Fitting a nanobody to a strand of a Eubacteriales phosphoglucomutase

An exposed strand offers a binder backbone hydrogen bonds, but the side chains along it must also be accommodated. On this phosphoglucomutase from Eubacteriales, possibly a single domain of the enzyme, hydrophobic residues ran directly into a stretch of glutamates, with lysines in a nearby loop. A nanobody had to bury the nonpolar surface without stranding those charges. Nothing was assayed; all structures and effects on binding were predicted by a model.

Target sequence: MFVEKLNKKPSGVYIIEEEKDIVNGIWEGFLDHDNVNHQSISIYTEPKFTGEKVDNYFISTPSETPWKTHLKVFSKSEKIYIVYETTGDQVEAEDINSINQRFDDYRENGVIDGGYFIRDGDM

Starting nanobody: QVQLQESGGGLVQAGGSLRLSCAASGRTSSLNEMGWFRQAPGKEREFVAAIELGSGSTNYADSVKGRFTISRDNAKNTVYLQMNSLKPEDTAVYYCAAMTPLRRSTRLMYWGQGTQVTVSS

The two are predicted to dock like this:
Amino acid sequence: MFVEKLNKKPSGVYIIEEEKDIVNGIWEGFLDHDNVNHQSISIYTEPKFTGEKVDNYFISTPSETPWKTHLKVFSKSEKIYIVYETTGDQVEAEDINSINQRFDDYRENGVIDGGYFIRDGDM
Amino acid sequence: QVQLQESGGGLVQAGGSLRLSCAASGRTSSLNEMGWFRQAPGKEREFVAAIELGSGSTNYADSVKGRFTISRDNAKNTVYLQMNSLKPEDTAVYYCAAMTPLRRSTRLMYWGQGTQVTVSS
């Protein structure tokens, strides 16, 4: 899945809201962006800080990739909305390698895969 | 980036009215929604109203339905919050917010600095 990288800010933060699906009472996974201020995390059952606040969750970071944030969130809602601050993303060698792979795919097939949304019936 | 500038706050007697404005500047073409939030002392920030900039569809918190109206002027990149029948419980700092999608389920949120609304009894 393509995730847009955010340039690191010299000052200030980005504020991000991510929608996640609860499956069997749990959502577990990594946040889309790096360098999250863990104390800024707020989780709600509806977007835009509405619905019920979700307090039953755990935060961790992998020792090998300390810029990443992993959450395990428990909720009876079908969806949750995670809001947090980040100073921007870490660029890794894999990000660069993925770009090269997409160019190689284009040269072989004549089409760049994954460069646009397939949308909701639009257009 | 996007900068948001609120105006129109102030002191008003209960039952009165105020109109807040929020002008967006910068790279505004990616914005898909704008709205208002408020925060009273000692309370968490809460949603007030929002408008989708493309469709014009509006959404309101239950506590303000029938009293507040959000509207937009896309030519000026401005949204307005008309607040009628104000109550002391509406006293708060009102923040303008704007949202742009980063991907299908993730949005970047921009916030203004806030404007104080005080409703005296």

Residues are numbered sequentially, not by an antibody scheme. Initially, CDR3 residues S105, R107 and M109 paired backbone to backbone with target E19, E17 and I15, respectively. Binder E33, F37, F47, A50 and M99 surrounded target K48, with E33 supplying a salt bridge. Each variant was built on the best design so far, the incumbent.

1. With the starting design as the baseline, R103→P + L108→Y sharply lowered predicted affinity. In CDR3, R103 had formed a salt bridge with target D32, and L108 had rested against target Y14 and I16. Proline removed the charge and constrained the loop, while tyrosine added bulk beside the paired strand. The variant could not be placed reliably on the target, so neither mutation could be singled out.

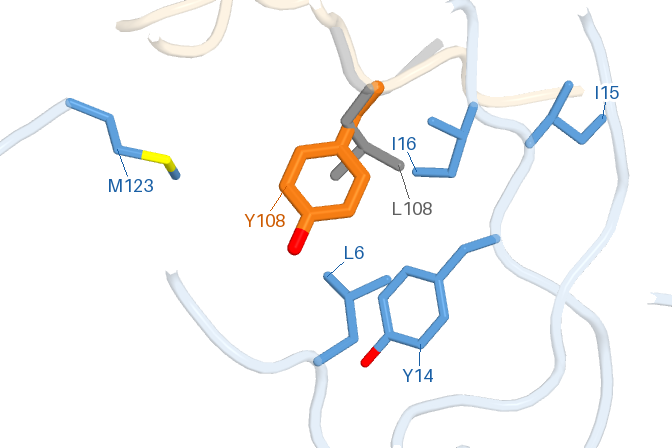
L108→Y near target Y14, I15 and I16, with the old side chain gray, the new one orange and target residues blue. Here and below, any dashes link polar atoms that lie close in one sampled model; some don't hold up in repeat predictions, and the text doesn't count them.

2. With L102→V, the binder underperformed the incumbent in the model. This CDR3 leucine had only grazed target E4, L6, I16 and H33, and the shorter valine kept just a faint contact with H33. Binder E33 also stopped packing against target K48. Even a loosely seated leucine seemed to offer useful reach.

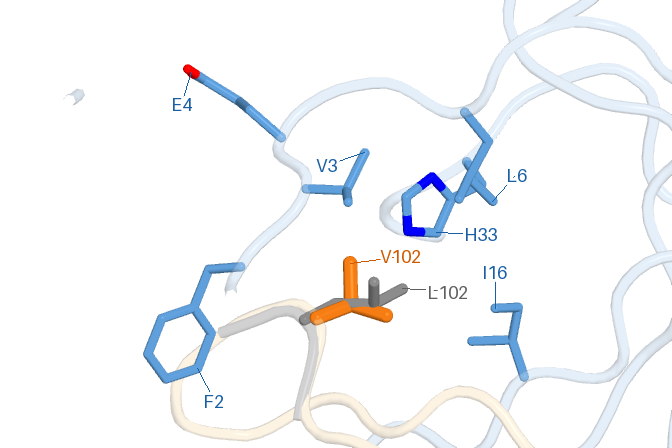
L102→V with target E4, L6, I16 and H33.

3. Computationally, the binder carrying S105→H + M109→E bound unfavorably compared with the incumbent. Histidine added packing and a hydrogen bond to target E19. Glutamate preserved methionine's contacts with target I15 but brought a negative charge close to target E17, and binder F47 and M99 lost their packing on target K48. Repulsion from the acidic strand was a plausible cause.

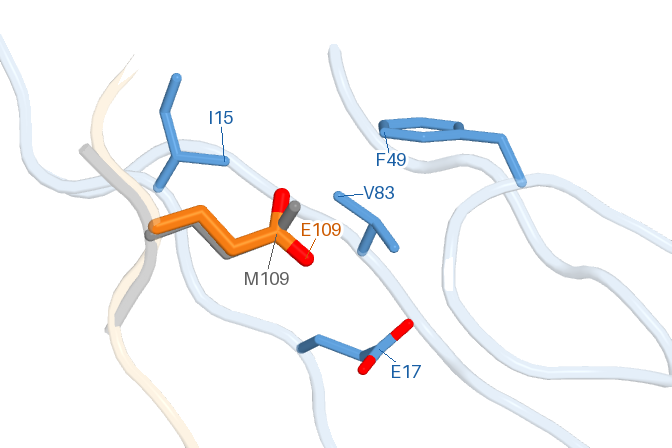
M109→E with target I15, E17 and F49.

4. The A50→K + S105→R pair left predicted affinity about unchanged. Arginine kept the backbone bond at 105 and formed salt bridges with target E19 and D21, although it also approached target K79. In CDR2, lysine replaced alanine's packing on target K48 with a confrontation between positive charges, and binder F37 and F47 lost their packing there too. A gain and a loss may have cancelled.

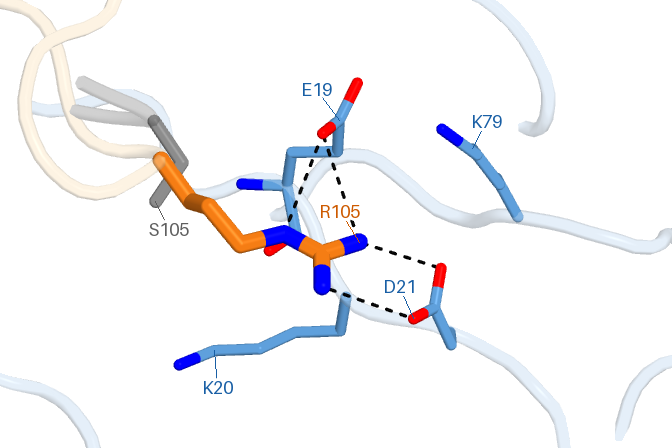
S105→R with target E19, D21 and K79.

5. Against the incumbent, S105→H + R107→L kept predicted affinity near baseline. Histidine again engaged target E19. Leucine retained arginine's backbone bond to target E17 and lay against both E17 and K48, while binder F47 slipped off K48. The strand pairing evidently did not require arginine at 107, but the new contacts brought no net benefit.

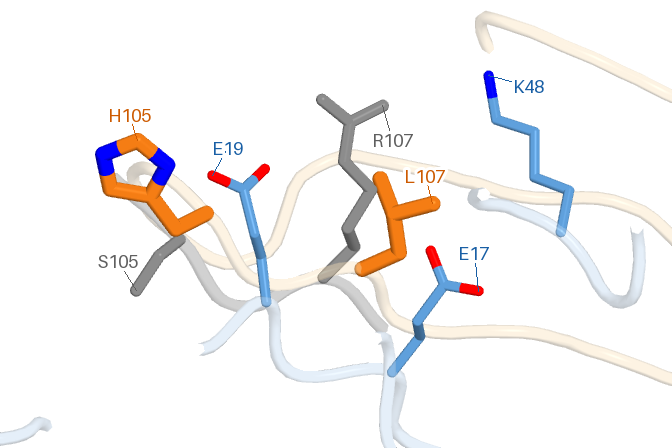
S105→H + R107→L with target E17, E19 and K48.

6. Given S105→H + L108→P, the binder fell far short of the incumbent in the model. No dependable pose emerged. L108 had covered target Y14 and I16 from between two backbone-paired residues. Proline lacks an amide hydrogen and fits poorly within a regular strand, so it probably disrupted that pairing as well as removing leucine's reach.

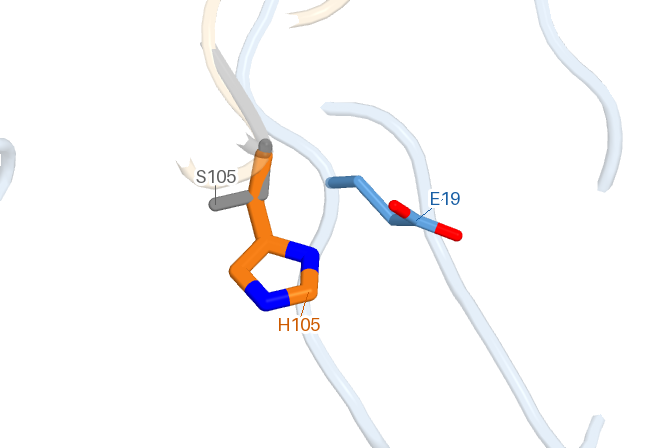
S105→H beside target E19.

7. Computationally, the binder carrying S105→H alone bound more favorably than the incumbent. Serine had offered only a backbone bond to target E19; histidine kept it, packed on the glutamate and added another hydrogen bond, as suits a polar ring beside an acid. Binder R103 also gained a hydrogen bond to target H33. This variant became the incumbent, and it implied that the partner mutations in variants 3, 5 and 6 had each carried a cost.

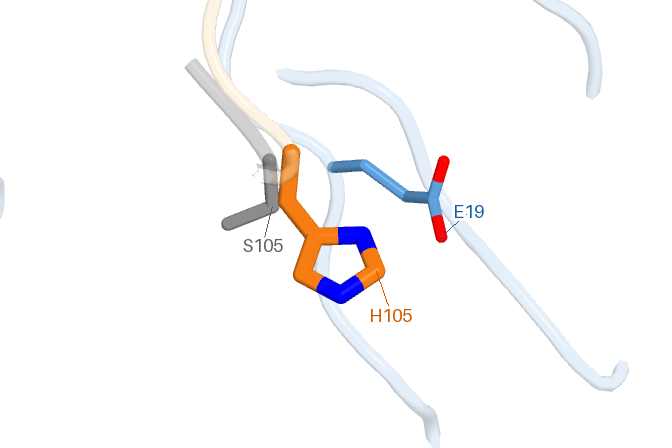
S105→H and its target neighbor E19.

8. The N59→F + M99→E combination compromised predicted affinity. CDR2's N59 had brushed target K48, whereas phenylalanine found no lasting contact. At 99 in CDR3, methionine's packing on K48 gave way to a salt bridge, but binder E33 stopped packing on that lysine and H105 lost its extra hydrogen bond to target E19. With E33 already pairing the charge, a second acid may not have repaid its desolvation, though the phenylalanine could also have contributed.

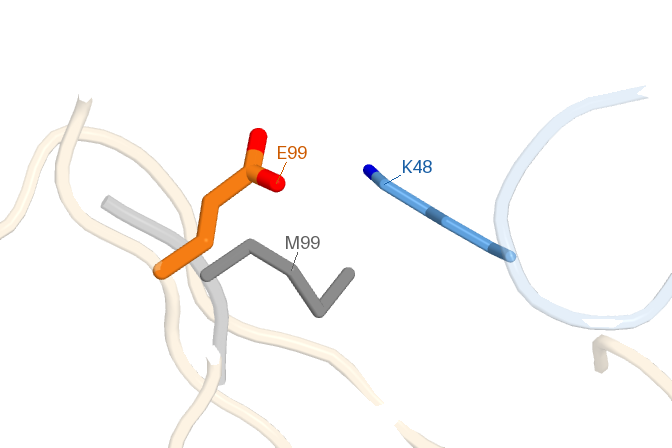
M99→E beside target K48.

9. Relative to the incumbent, R107→L + M109→D greatly lowered predicted affinity. The model found no convincing pose. R107 had by then formed a salt bridge with target E17, and M109 had covered target I15. Since variant 5 differed only in keeping M109 and had still docked, aspartate was the likely culprit. As with glutamate, an acid seemed ill suited to a position between hydrophobic I15 and acidic E17.

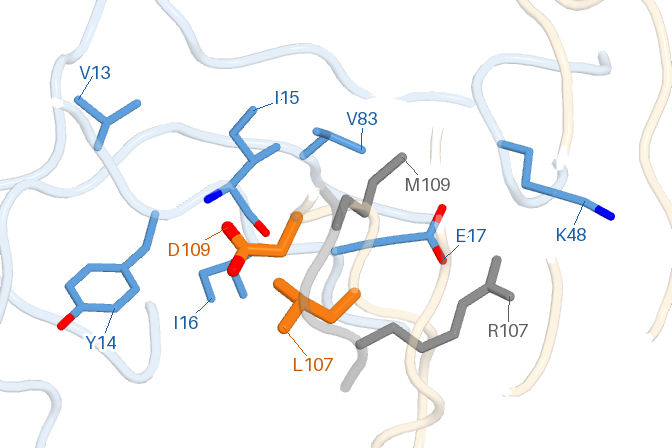
R107→L + M109→D laid onto the earlier design's pose, with target I15, E17 and K48.

10. With R103→G + M109→Y, the binder outperformed the incumbent in the model. Glycine gave up arginine's salt bridge to target D32 and hydrogen bond to target H33. Tyrosine preserved the contacts with target I15, extended its packing to E17 and F49, and hydrogen-bonded to E17. A ring tipped with a hydroxyl fitted this mixed surface, although glycine's flexibility might also have helped. H105 lost its extra hydrogen bond, while binder F47 and A50 gained packing on target K48. Both mutations were carried forward.

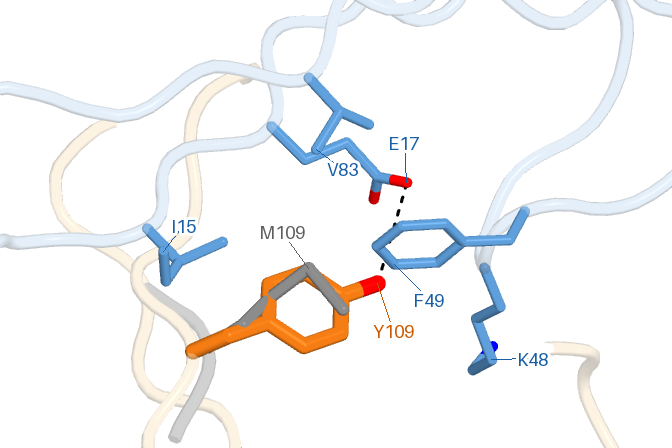
M109→Y with target I15, E17 and F49.

11. Computationally, the binder carrying L102→W + R107→D bound far less favorably than the incumbent. L102 had now settled against target E4, L6 and H33; tryptophan gained a hydrogen bond to the E4 backbone but lost H33. Aspartate kept the strand pairing at 107 while replacing the salt bridge to target E17 with like charges side by side. Both repulsion and an oversized ring could have contributed.

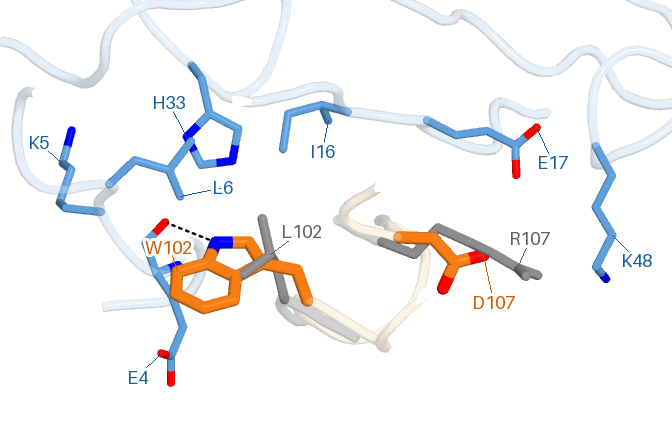
L102→W + R107→D with target E4, L6, E17 and H33.

12. The N59→D + L102→Y pair severely compromised predicted affinity. Aspartate made only glancing contact with target K48, where asparagine had made none consistently. Tyrosine kept leucine's packing partners and added hydrogen bonds to the backbone of target E4 and K5. However, binder T106 lost its hold on target E18 and D32, and A50 came off K48, suggesting that the larger ring had shifted the loop.

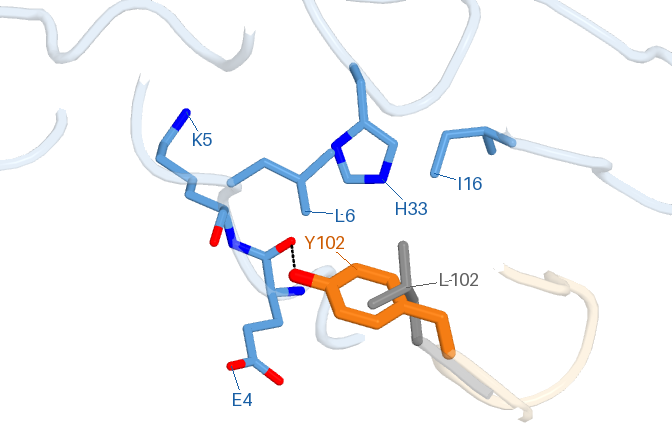
L102→Y with target E4, K5, L6 and H33.

13. Measured against the incumbent in the model, L102→H lowered affinity. Histidine still packed on target E4, L6 and H33 and added hydrogen bonds to H33 and the E4 backbone. Yet binder A50 and T106 again lost packing, on target K48 and E18 respectively. Together with the valine result, this single mutation suggested that leucine's shape and nonpolar character mattered more than extra hydrogen bonds.

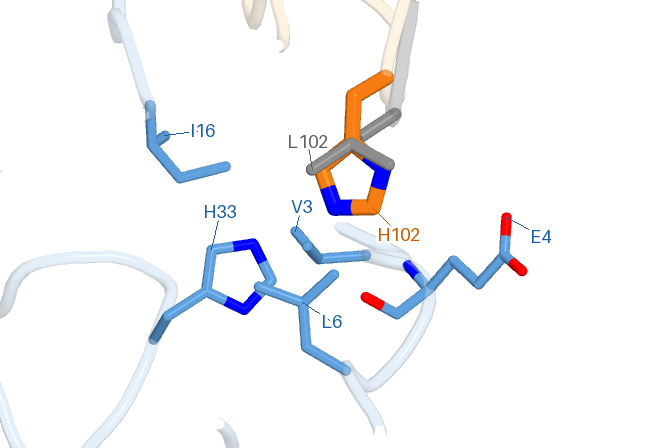
L102→H with target E4, L6 and H33.

14. With G103→S, the binder was predicted to perform like the incumbent. Neither residue made sustained contact with the target. This CDR3 position apparently did not depend on glycine's special flexibility, and the incumbent kept G103.

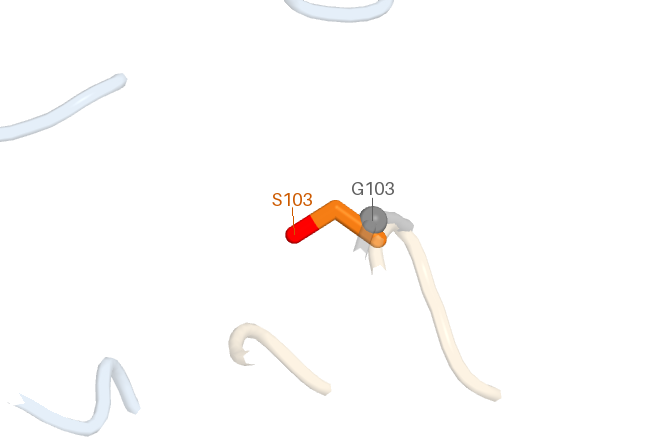
G103→S, with no target residue close enough to be drawn.

15. Computationally, the binder carrying L102→T + L108→Y bound much less favorably than the incumbent. Threonine, short and branched like valine, reduced leucine's packing to marginal contacts around target E4 and H33. Tyrosine still covered target Y14 and I16 and added a hydrogen bond to target K9. The lost packing at 102 offered the clearer explanation, but both variants containing Y108 had fared badly, so it remained suspect.

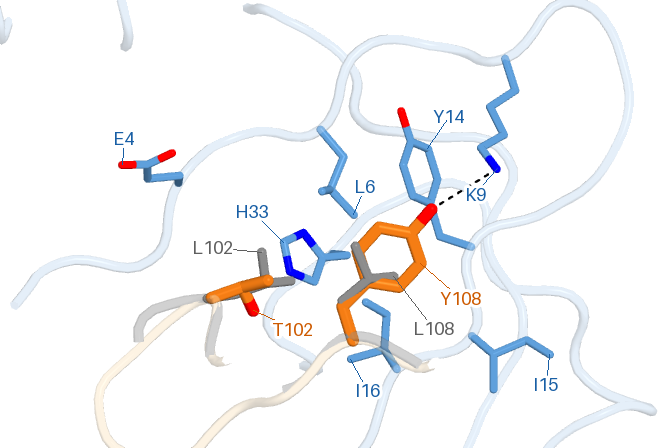
L102→T + L108→Y with target E4, K9, Y14, I16 and H33.

16. The L31→I + R107→W pair boosted predicted affinity. Neither residue at 31, in CDR1, steadily touched the target. Tryptophan kept the backbone bond to target E17, surrendered arginine's salt bridge and packing there, and lay against target E19 instead. It also removed a positive charge near target K48, while binder T106 gained packing on target V3. These changes made tryptophan the likelier contributor, although it was never tested alone. Both mutations were retained.

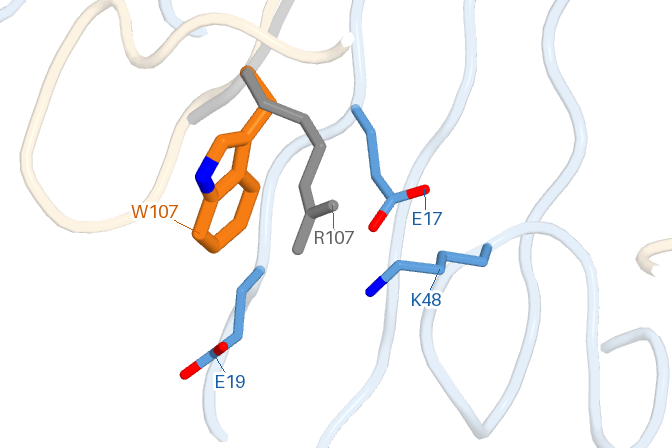
R107→W with target E17, E19 and K48.

That variant was the best overall. Carrying L31→I + R103→G + S105→H + R107→W + M109→Y, it had a confidently modelled interface and was predicted to bind far better than the start.

Final nanobody: QVQLQESGGGLVQAGGSLRLSCAASGRTSSINEMGWFRQAPGKEREFVAAIELGSGSTNYADSVKGRFTISRDNAKNTVYLQMNSLKPEDTAVYYCAAMTPLGRHTWLYYWGQGTQVTVSS

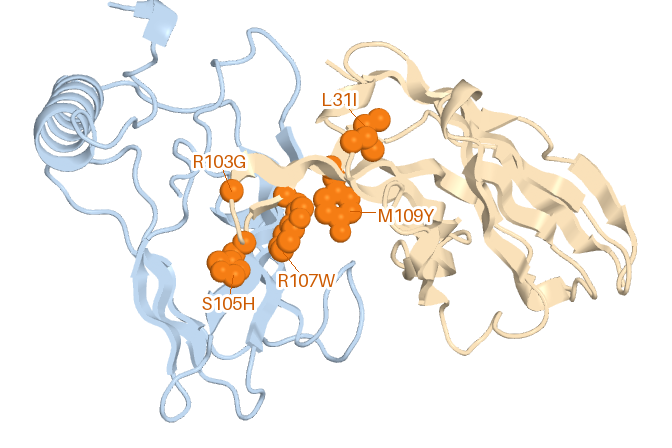
The final complex, with the target pale blue, the binder pale orange and side chains that differ from the start as orange spheres.

The predictions favored a CDR3 whose residues 105, 107 and 109 paired with the backbone of target E19, E17 and I15. Histidine was preferred to serine at 105, although its extra contacts did not persist in the final model. The best design had tryptophan at 107 against target E19 and tyrosine at 109 across target I15, E17 and F49, each introduced alongside another mutation. Leucine remained the choice at 102, against target E4, L6 and H33, and at 108, over target Y14 and I16. Binder T106 supplied a hydrogen bond to target D32, while 103 could be small and make no contact.

Around target K48, the predictions favored keeping binder E33 as the charge partner, with nonpolar F37, F47, A50 and M99 around it; binder E44 paired with target K53. They argued against acids at 109 and probably 107, proline at 108, and shorter or ring-bearing residues at 102. More tentatively, they disfavored added charges beside target K48. Extra hydrogen bonds and salt bridges were no guarantee of better predicted binding, particularly when packing was lost elsewhere.